The starting design is a 120-residue nanobody (VHH) modelled against a glycerophosphodiester phosphodiesterase from Clostridium. All structures and binding outcomes described here are computed, not measured.

Target sequence: MNILNIAHRGYSGKFDENTMIAFKKAIEYGADGIETDIQLSKDGVPVIIHDETLDRTTNGQGFVKDFTFDELKVFRTKSVGQVKELKKDVESNYTLEEIEHFNNNDGEEIPALEELLKLVAESDLKLLNLELKNSIVEYEGMEEKVLDMILKYGLMDRVIISTFNHLSLVKVRKLDSEIKLGALTETTLANVPRYLNDIKVQCYHPYFPSILNEEYMKEIKSGGIMVNPYTINTKDHMLKVIKAGVDCIITNEVELLNSILK

Starting nanobody: EVQLVESGGGLVQPGGSLRLSCAASGFSIHHYAMAWFRQAPGKEREFVAESGRFGSTYYGASVVGRFTMSRDDSKNTVYLQMNSLRAEDTAVYYCAAQQYGNASGEYQYWGQGTLVTVSS

Co-folded model of the target and the binder:
């Protein structure tokens, strides 16, 4: 059983989500892949940030789409959730090199997609899952821009493009017949193999509780579908999805998952 | 032999328009990201526009909204439509090609350039 460890927004259980340090540390700590989120700046640059707005994870406010990339580069991340708690005692929770990084930097920049693609192209990382954040904001030309950038770095064979906007997957398939696509859902979707075959999508990216049903998973697996649930962050949930026979586990907890899979 | 040959440069008044072409030979542009750069006298070369196989376009901040790049892979040619021209657009315009799968980000082929002069 060769289940892949996919770092959700990079190693986001320990470092600020969707930052270059989180991606570099995901690779350093042995993740098999990285999952991340793509928005467009006002001037059409693909950038890496989960929310449509800057407010939760940065010192900025407002919609990402309303800023040029040069303007976005001015903002810095702020630590939230678990990472904020861990940074209260850096000496206990981080290496000396990591502490030095935090001391030399006042938060992290919002990355361009191109920075991540260059990092991955120079590495042995097996898989890069790019989520298009085009369900709330409609980004004209996003699919073309992302596809061309993946091609530029020779990464077409190592990428899955995923989105909650399944019409965008249909569009990507019209542009390219071979790139792997992932259908993201929060709902328990009926007839998954037939649906995905009809839209020529290879991967199912469900919110994980639905695939803990053995009969449901058996049906999905019989269709040759890759099943890549999100977001699995506890040992208990990791064991359950491993037993269900998933292909990838999308997690904030790179090291915890590796301690289980190895 | 690989060649990129630009054409369509010339003298134009401020506010006017001009259309540049770049014909490629010796390779298929289908396998390349195609770009336009420009260089004014005494200045560094500046990125103008790029167009990819899947129809993406990217523009430099100084030209976005005024210039439109297109490509026609069947004719092995790229174009730059320049509208609302300004004196600061005066430069030699170069066509360039970057082979896909090159992590360096460098352009391997360059044309000899075509001069655009914007003057009243």
């Amino acid at each position: 059983m060769n289940i892949l460890n996919i770092a959700h927004r990079g190693y986001s259980g320990k470092f600020d989500e969707n930052t270059m340090i989180a991606f570099k540390k995901a690779i350093e700590y042995g993740a098999d892949g990285i999952e991340t989120d793509i928005q467009l700046s006002k001037d059409g640059v693909p950038v890496i940030i989960h929310d449509e707005t800057l407010d939760r994870t940065t010192n900025g406010q407002g919609f990402v789409k309303d800023f040029t990339f040069d303007e976005l580069k001015v903002f810095r991340t702020k630590s939230v959730g678990q990472v904020k708690e861990l940074k209260k005692d850096v000496e206990s929770n981080y290496t000396l090199e990591e502490i030095e990084h935090f001391n030399n930097n006042d938060g992290e920049e919002i990355p361009a997609l191109e920075e991540l693609l260059k990092l991955v192209a120079e590495s042995d990382l097996k898989l890069l899952n790019l989520e298009l954040k085009n369900s709330i904001v409609e980004y004209e030309g996003m699919e073309e821009k992302v596809l061309d950038m993946i091609l530029k770095y020779g990464l077409m064979d190592r990428v899955i493009i995923s989105t909650f906007n399944h019409l965008s997957l249909v569009k990507v398939r019209k542009l390219d017949s071979e790139i792997k696509l992932g259908a993201l859902t929060e709902t328990t979707l009926a007839n998954v193999p037939r649906y995905l075959n009809d839209i020529k999508v290879q991967c199912y990216h469900p919110y994980f509780p639905s695939i803990l049903n053995e009969e449901y998973m058996k049906e999905i697996k019989s269709g040759g579908i890759m099943v890549n649930p999100y977001t699995i962050n506890t040992k208990d949930h990791m064991l359950k999805v491993i037993k269900a026979g998933v292909d990838c586990i999308i997690t904030n907890e790179v090291e915890l998952l590796n301690s289980i899979l190895k | 032999e690989v060649q990129l040959v630009e054409s369509g440069g010339g003298l134009v008044q401020p506010g006017g328009s001009l259309r540049l072409s770049c014909a490629a030979s010796g390779f298929s542009i289908h396998h390349y990201a195609m770009a336009w750069f420009r260089q004014a006298p005494g200045k560094e070369r500046e990125f103008v526009a790029e167009s990819g196989r899947f129809g993406s376009t990217y523009y430099g901040a100084s030209v976005v909204g005024r210039f439109t790049m297109s490509r026609d892979d069947s004719k092995n040619t790229v174009y730059l439509q320049m509208n609302s021209l300004r004196a600061e657009d005066t430069a030699v315009y170069y066509c360039a090609a970057q082979q896909y799968g090159n992590a360096s980000g460098e352009y391997q082929y360059w044309g000899q350039g075509t001069l655009v002069t914007v003057s009243s």

Residues are numbered sequentially along each chain, not by an antibody scheme. The nanobody sits along a target helix that includes Glu144 through Lys152. In its CDR2 loop, Phe54 lies against the target's Leu147, Leu151 and Leu175, Ser56 hydrogen-bonds to target Asp148, Tyr58 reaches target Pro46, and Glu50 forms a salt bridge with target Lys152. From CDR3, Gly101 and Asn102 hydrogen-bond to the target's backbone.

Each round makes replacements in the working design, the best nanobody so far, and is judged against it.

## Round 1

What does E50W + F54K + N102Q do?

Result: It is predicted to diminish binding greatly, and no reliable pose emerges. Tryptophan cannot keep Glu50's salt bridge to target Lys152, and lysine puts a charge where Phe54 met three target leucines. Either could be costly, but the three replacements cannot be judged separately.

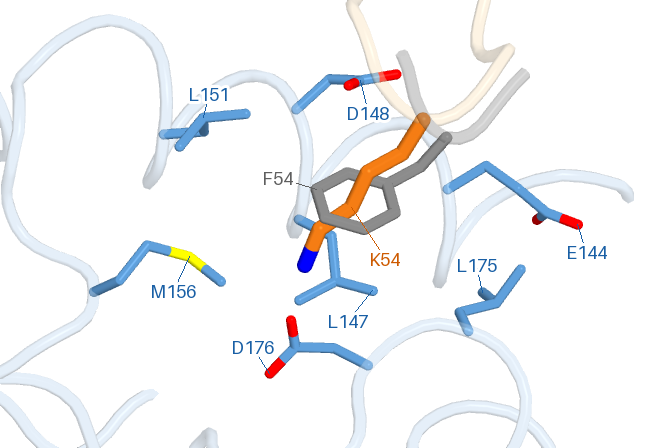
F54K is overlaid on the earlier pose near target Leu147, Leu151 and Leu175, with the old side chain gray, the new one orange and target residues blue. Each close-up shows one of several predicted models, with close polar atoms joined by dashes; the description keeps to bonds found in a majority of the models.

## Round 2

How does G52S + S56Y + Y100P fare?

Result: The combination is predicted to be highly deleterious, leaving the nanobody's placement uncertain. Tyrosine may be too large for Ser56's spot beside target Asp148. Proline also removes the Tyr100 ring that lay against target Leu151 and Lys152, and it could distort CDR3.

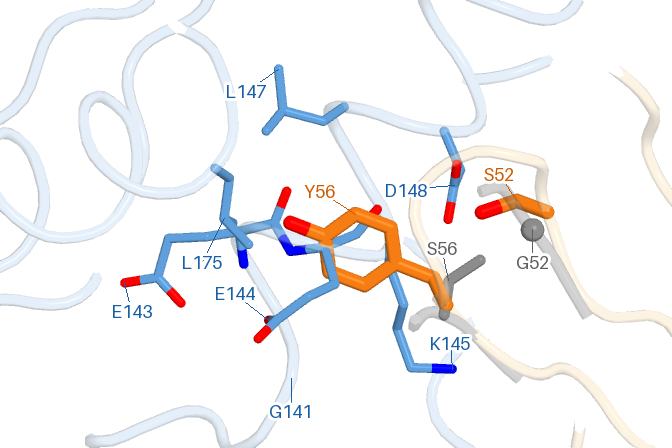
S56Y and G52S are overlaid on the earlier pose beside target Glu144, Lys145 and Asp148.

## Round 3

What follows from Y58L + A103R?

Result: This pair is predicted to be harmful. Tyr58 rested on target Pro46, Lys145 and Met149 and hydrogen-bonded to the Lys145 backbone, whereas leucine only grazes that area. Arg103 gains a bond to the backbone of target Ala121 but sits near target Arg158, which may repel it. The nanobody's Gly101 also loses its bond to target Lys152.

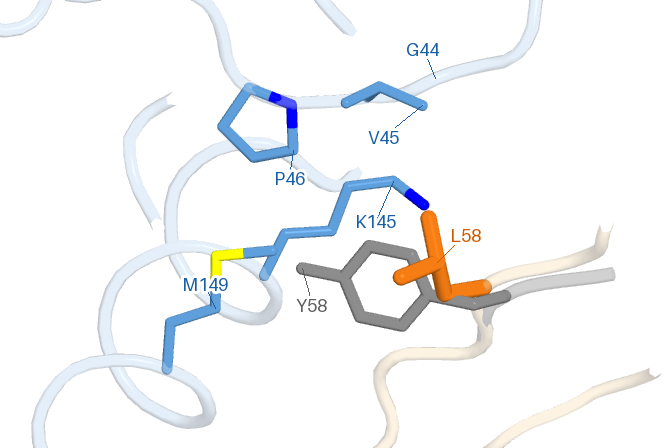
Y58L is shown with target Val45, Pro46, Lys145 and Met149.

## Round 4

What happens with S56L alone?

Result: Predicted binding diminishes sharply, with no dependable pose. Ser56 nestled among target Glu144, Lys145 and Asp148, hydrogen-bonding to the last. Leucine is bulkier and has no hydroxyl, which suggests that this tight, charged spot needs a small hydrogen-bond donor.

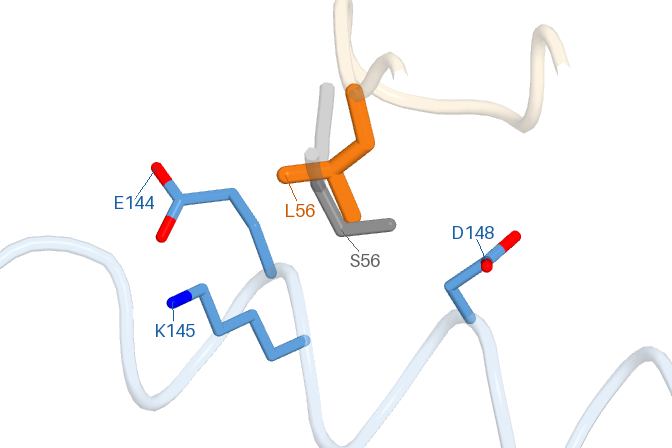
S56L appears beside target Glu144, Lys145 and Asp148.

## Round 5

How does the design respond to F54I + G101L?

Result: The replacements are predicted to be very harmful, and the pose is unresolved. Isoleucine is hydrophobic but lacks Phe54's broad, flat ring, while leucine adds bulk where Gly101 brought the two backbones together. Either might spoil the fit.

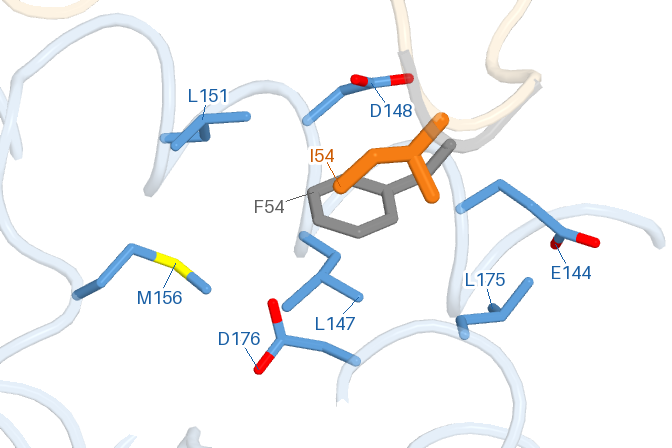
F54I is drawn among target Leu147, Leu151, Met156 and Leu175.

## Round 6

What is the effect of S28T + Q99N + N102G?

Result: A strongly deleterious effect is predicted. Nanobody positions 28 and 99 have no lasting target contact before or after. Gly102 loses the backbone bond that Asn102 made to target Lys152, and neighbouring Gly101 loses its bonds to target Leu151 and Lys152. A second consecutive glycine may leave the loop too flexible to hold these bonds.

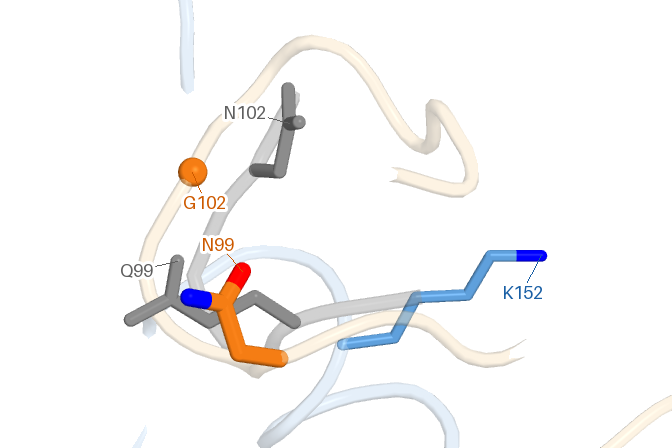
N102G and Q99N are shown with target Lys152.

## Round 7

What does G101F do by itself?

Result: It is predicted to diminish binding severely. The new ring touches target Gly154, but the backbone bonds to target Leu151 and Lys152 disappear. Although the nanobody's Tyr100 gains a bond to target Asp148, its Glu50 loses the salt bridge and its Tyr58 loses contact with target Pro46 and the bond to target Lys145. Making room for the ring seems to shift the wider interface.

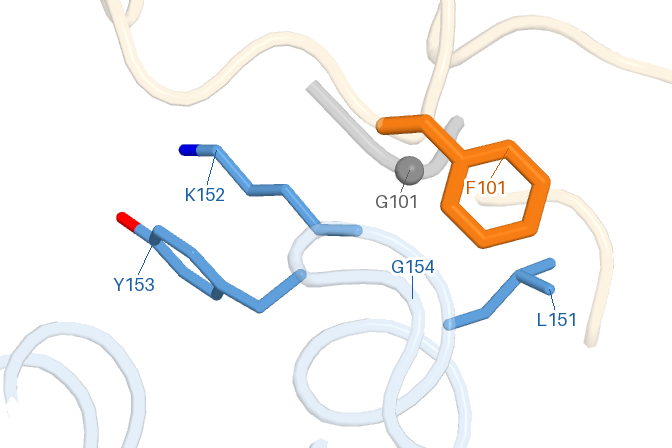
G101F appears with target Leu151, Lys152, Tyr153 and Gly154.

## Round 8

Where does G52S + S56E lead?

Result: The pair is predicted to be highly harmful, and no trustworthy pose is found. Glutamate brings a negative charge to a position flanked by target Glu144 and Asp148, so repulsion is plausible. Ser52 may add crowding where glycine skimmed target Asp148, but its own effect is not isolated.

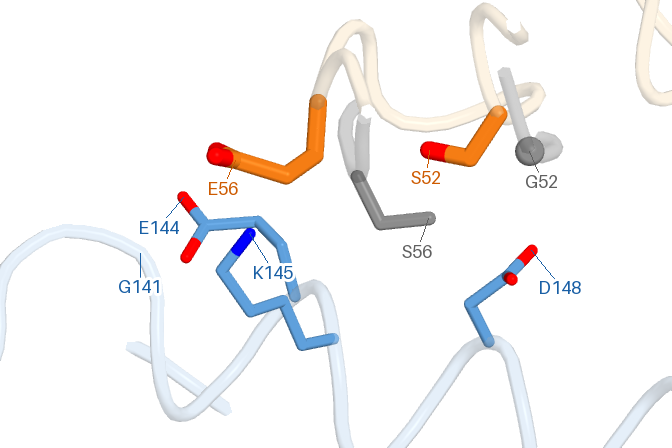
S56E and G52S are drawn near target Glu144, Lys145 and Asp148.

## Round 9

How does Q99K compare?

Result: It is predicted to boost binding, and Q99K joins the working design. Neither glutamine nor lysine makes a steady contact with the target from this CDR3 position, so the contacts do not explain the gain.

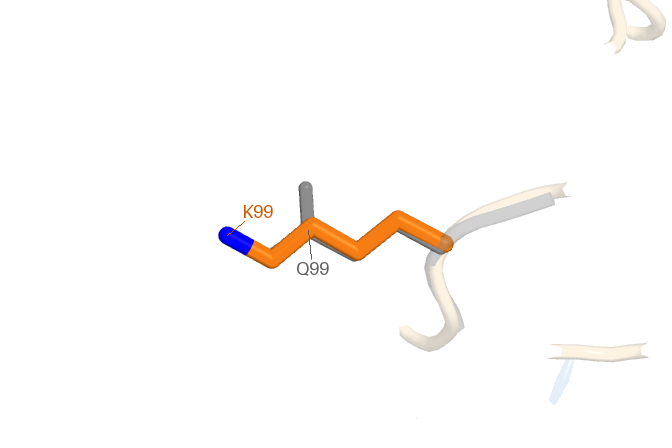
Q99K is shown with no target residue close enough to draw.

## Round 10

What comes of F54G + G101N?

Result: Together they are predicted to be severely deleterious, with no convincing placement of the nanobody. Glycine strips away the ring that covered the target's leucines, and asparagine adds a side chain at the close backbone approach to target Leu151 and Lys152. Both may contribute.

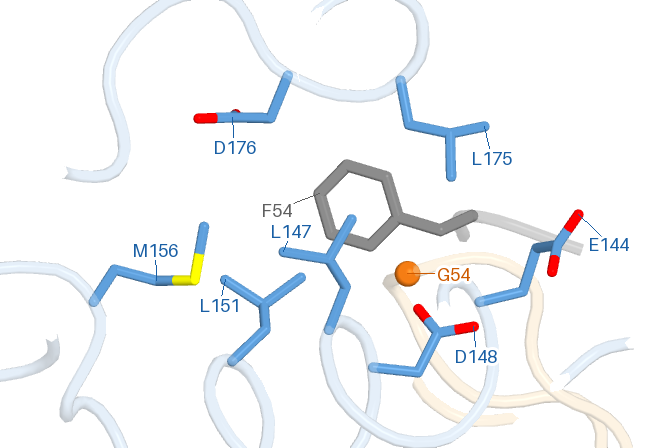
F54G is overlaid on the earlier pose near target Leu147, Leu151 and Leu175.

## Round 11

What does H31D bring?

Result: The replacement is predicted to be neutral and is not carried forward. This CDR1 position has no persistent target contact as histidine or aspartate, which probably explains why it tolerates the new charge.

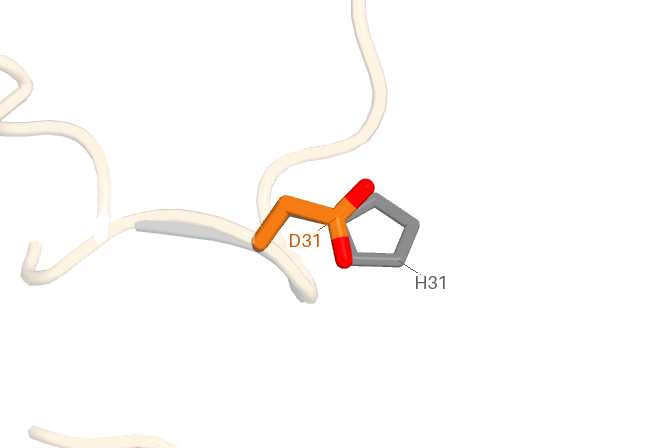
H31D appears without any target residue in drawing range.

## Round 12

How does F54Q fare on its own?

Result: It is predicted to diminish binding greatly, and the pose becomes uncertain. Phe54 lay against target Leu147, Leu151, Met156 and Leu175, a nonpolar patch that flexible, polar glutamine probably covers poorly. Here the loss can be assigned to nanobody position 54 alone.

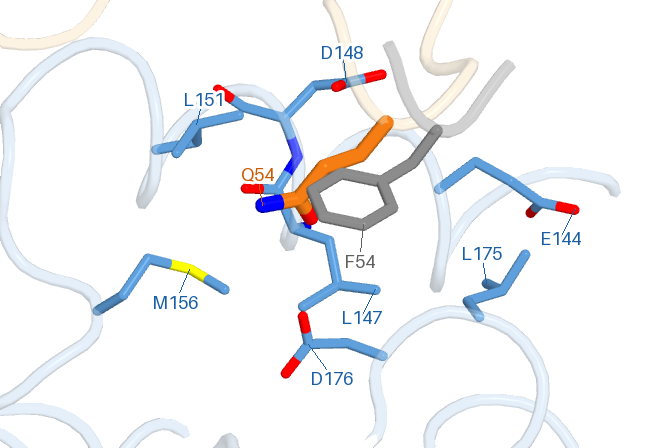
F54Q is overlaid on the earlier pose among target Leu147, Leu151, Met156 and Leu175.

## Round 13

What happens with Y58M + Q98V + A103P?

Result: The set is predicted to be beneficial, and all three enter the working design. Met58 gives up tyrosine's hydrogen bond but lies against target Val45, Pro46 and Lys145. Its unbranched chain may follow this surface better than leucine did in round 3.

Val98 keeps glutamine's contact with target Lys152, and Pro103 settles against target Ala121, possibly stiffening CDR3. Target Lys152 also gains packing from the nanobody's Glu50 while losing it from Tyr100. No single replacement can take the credit.

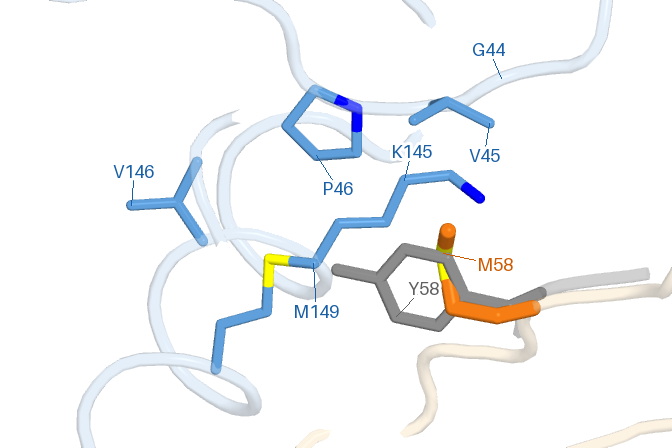
Y58M is shown with target Val45, Pro46, Lys145 and Met149.

## Round 14

What is the outcome of F54E + S56H + G101L?

Result: This trio is predicted to be very harmful, yielding no reliable pose. Glutamate puts a charge on the target's leucine patch, close to its acidic Asp148 and Asp176. Histidine and leucine enlarge two small nanobody residues where added bulk has already fared poorly, so several causes are plausible.

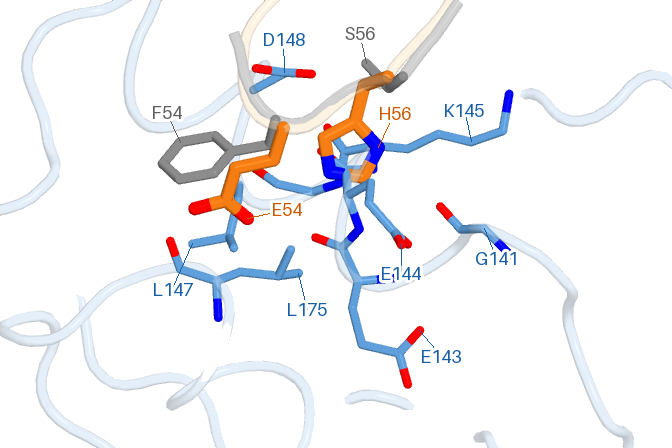
F54E and S56H are overlaid on the earlier pose near target Glu144, Lys145, Leu147 and Asp148.

## Round 15

How does H30R + N102T turn out?

Result: The pair is predicted to be helpful, and both replacements are kept. Nanobody position 30 makes no steady target contact either way, and Thr102 retains asparagine's backbone bond to target Lys152. Branched threonine might steady the loop, in contrast to glycine in round 6, but the contacts do not show which replacement helps or why.

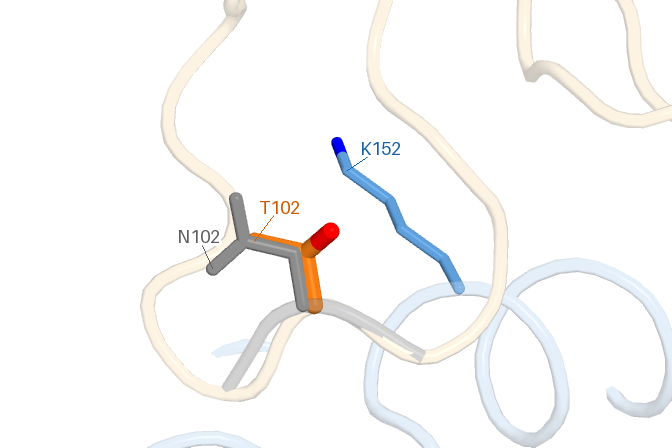
N102T is drawn beside target Lys152.

## Round 16

What does F54Y + Y100W + Y107V do?

Result: It is predicted to be strongly deleterious. Tyr54 keeps phenylalanine's contacts and adds a hydrogen bond to target Asp176, while Trp100 reaches target Lys152 as well as Leu151. However, Val107 loses tyrosine's light touch on target Lys152, and the nanobody's Thr102 loses its backbone bond to that residue. The lost bond, or the cost of burying a hydroxyl, may outweigh the added contacts, though the cause is not isolated.

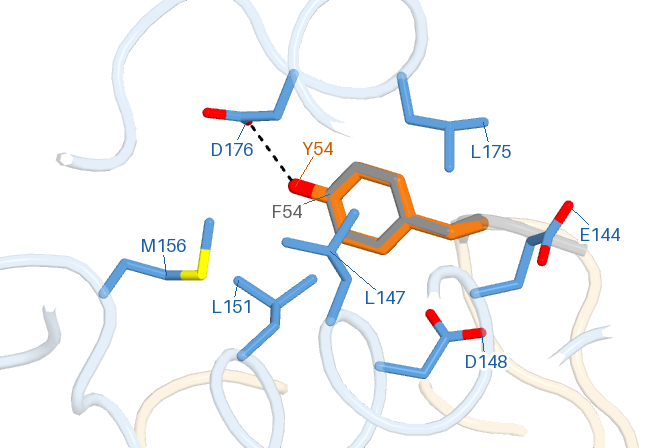
F54Y appears with target Leu147, Leu151, Leu175 and Asp176.

## The final design

The best design is the one from round 15, carrying H30R + Y58M + Q98V + Q99K + N102T + A103P. It is predicted to bind far better than the starting nanobody, and its interface is modelled with confidence.

Final nanobody: EVQLVESGGGLVQPGGSLRLSCAASGFSIRHYAMAWFRQAPGKEREFVAESGRFGSTMYGASVVGRFTMSRDDSKNTVYLQMNSLRAEDTAVYYCAAVKYGTPSGEYQYWGQGTLVTVSS

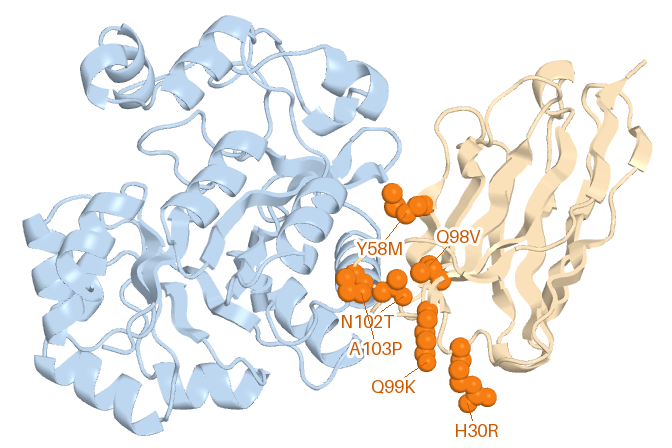
The whole final complex is shown with the target pale blue, the nanobody pale orange and side chains that differ from the start as orange spheres.

## What this target wants

The predictions favor a binder that holds the target helix with both CDR2 and CDR3. In CDR2, they favor phenylalanine at 54 on the target's Leu147, Leu151 and Leu175, and a small hydrogen-bond donor, serine, at 56 beside target Asp148. Every improved design also keeps Glu50 paired with target Lys152. Binder position 58 appears to need enough nonpolar reach to meet target Pro46, as methionine and tyrosine do.

In CDR3, the predictions favor preserving the backbone bonds to target Leu151 and Lys152, with glycine at 101 and threonine or asparagine at 102. Lys99 is predicted to help without a steady contact, while Val98, Pro103 and CDR1's Arg30 are supported only as parts of combinations.

The predictions argue against polar or charged substitutes for the ring at binder position 54, bulk at 56 or 101, and probably glycine at 102. Every variant seen to lose a CDR3 backbone bond to the target is predicted to bind worse, even when it gains contacts elsewhere.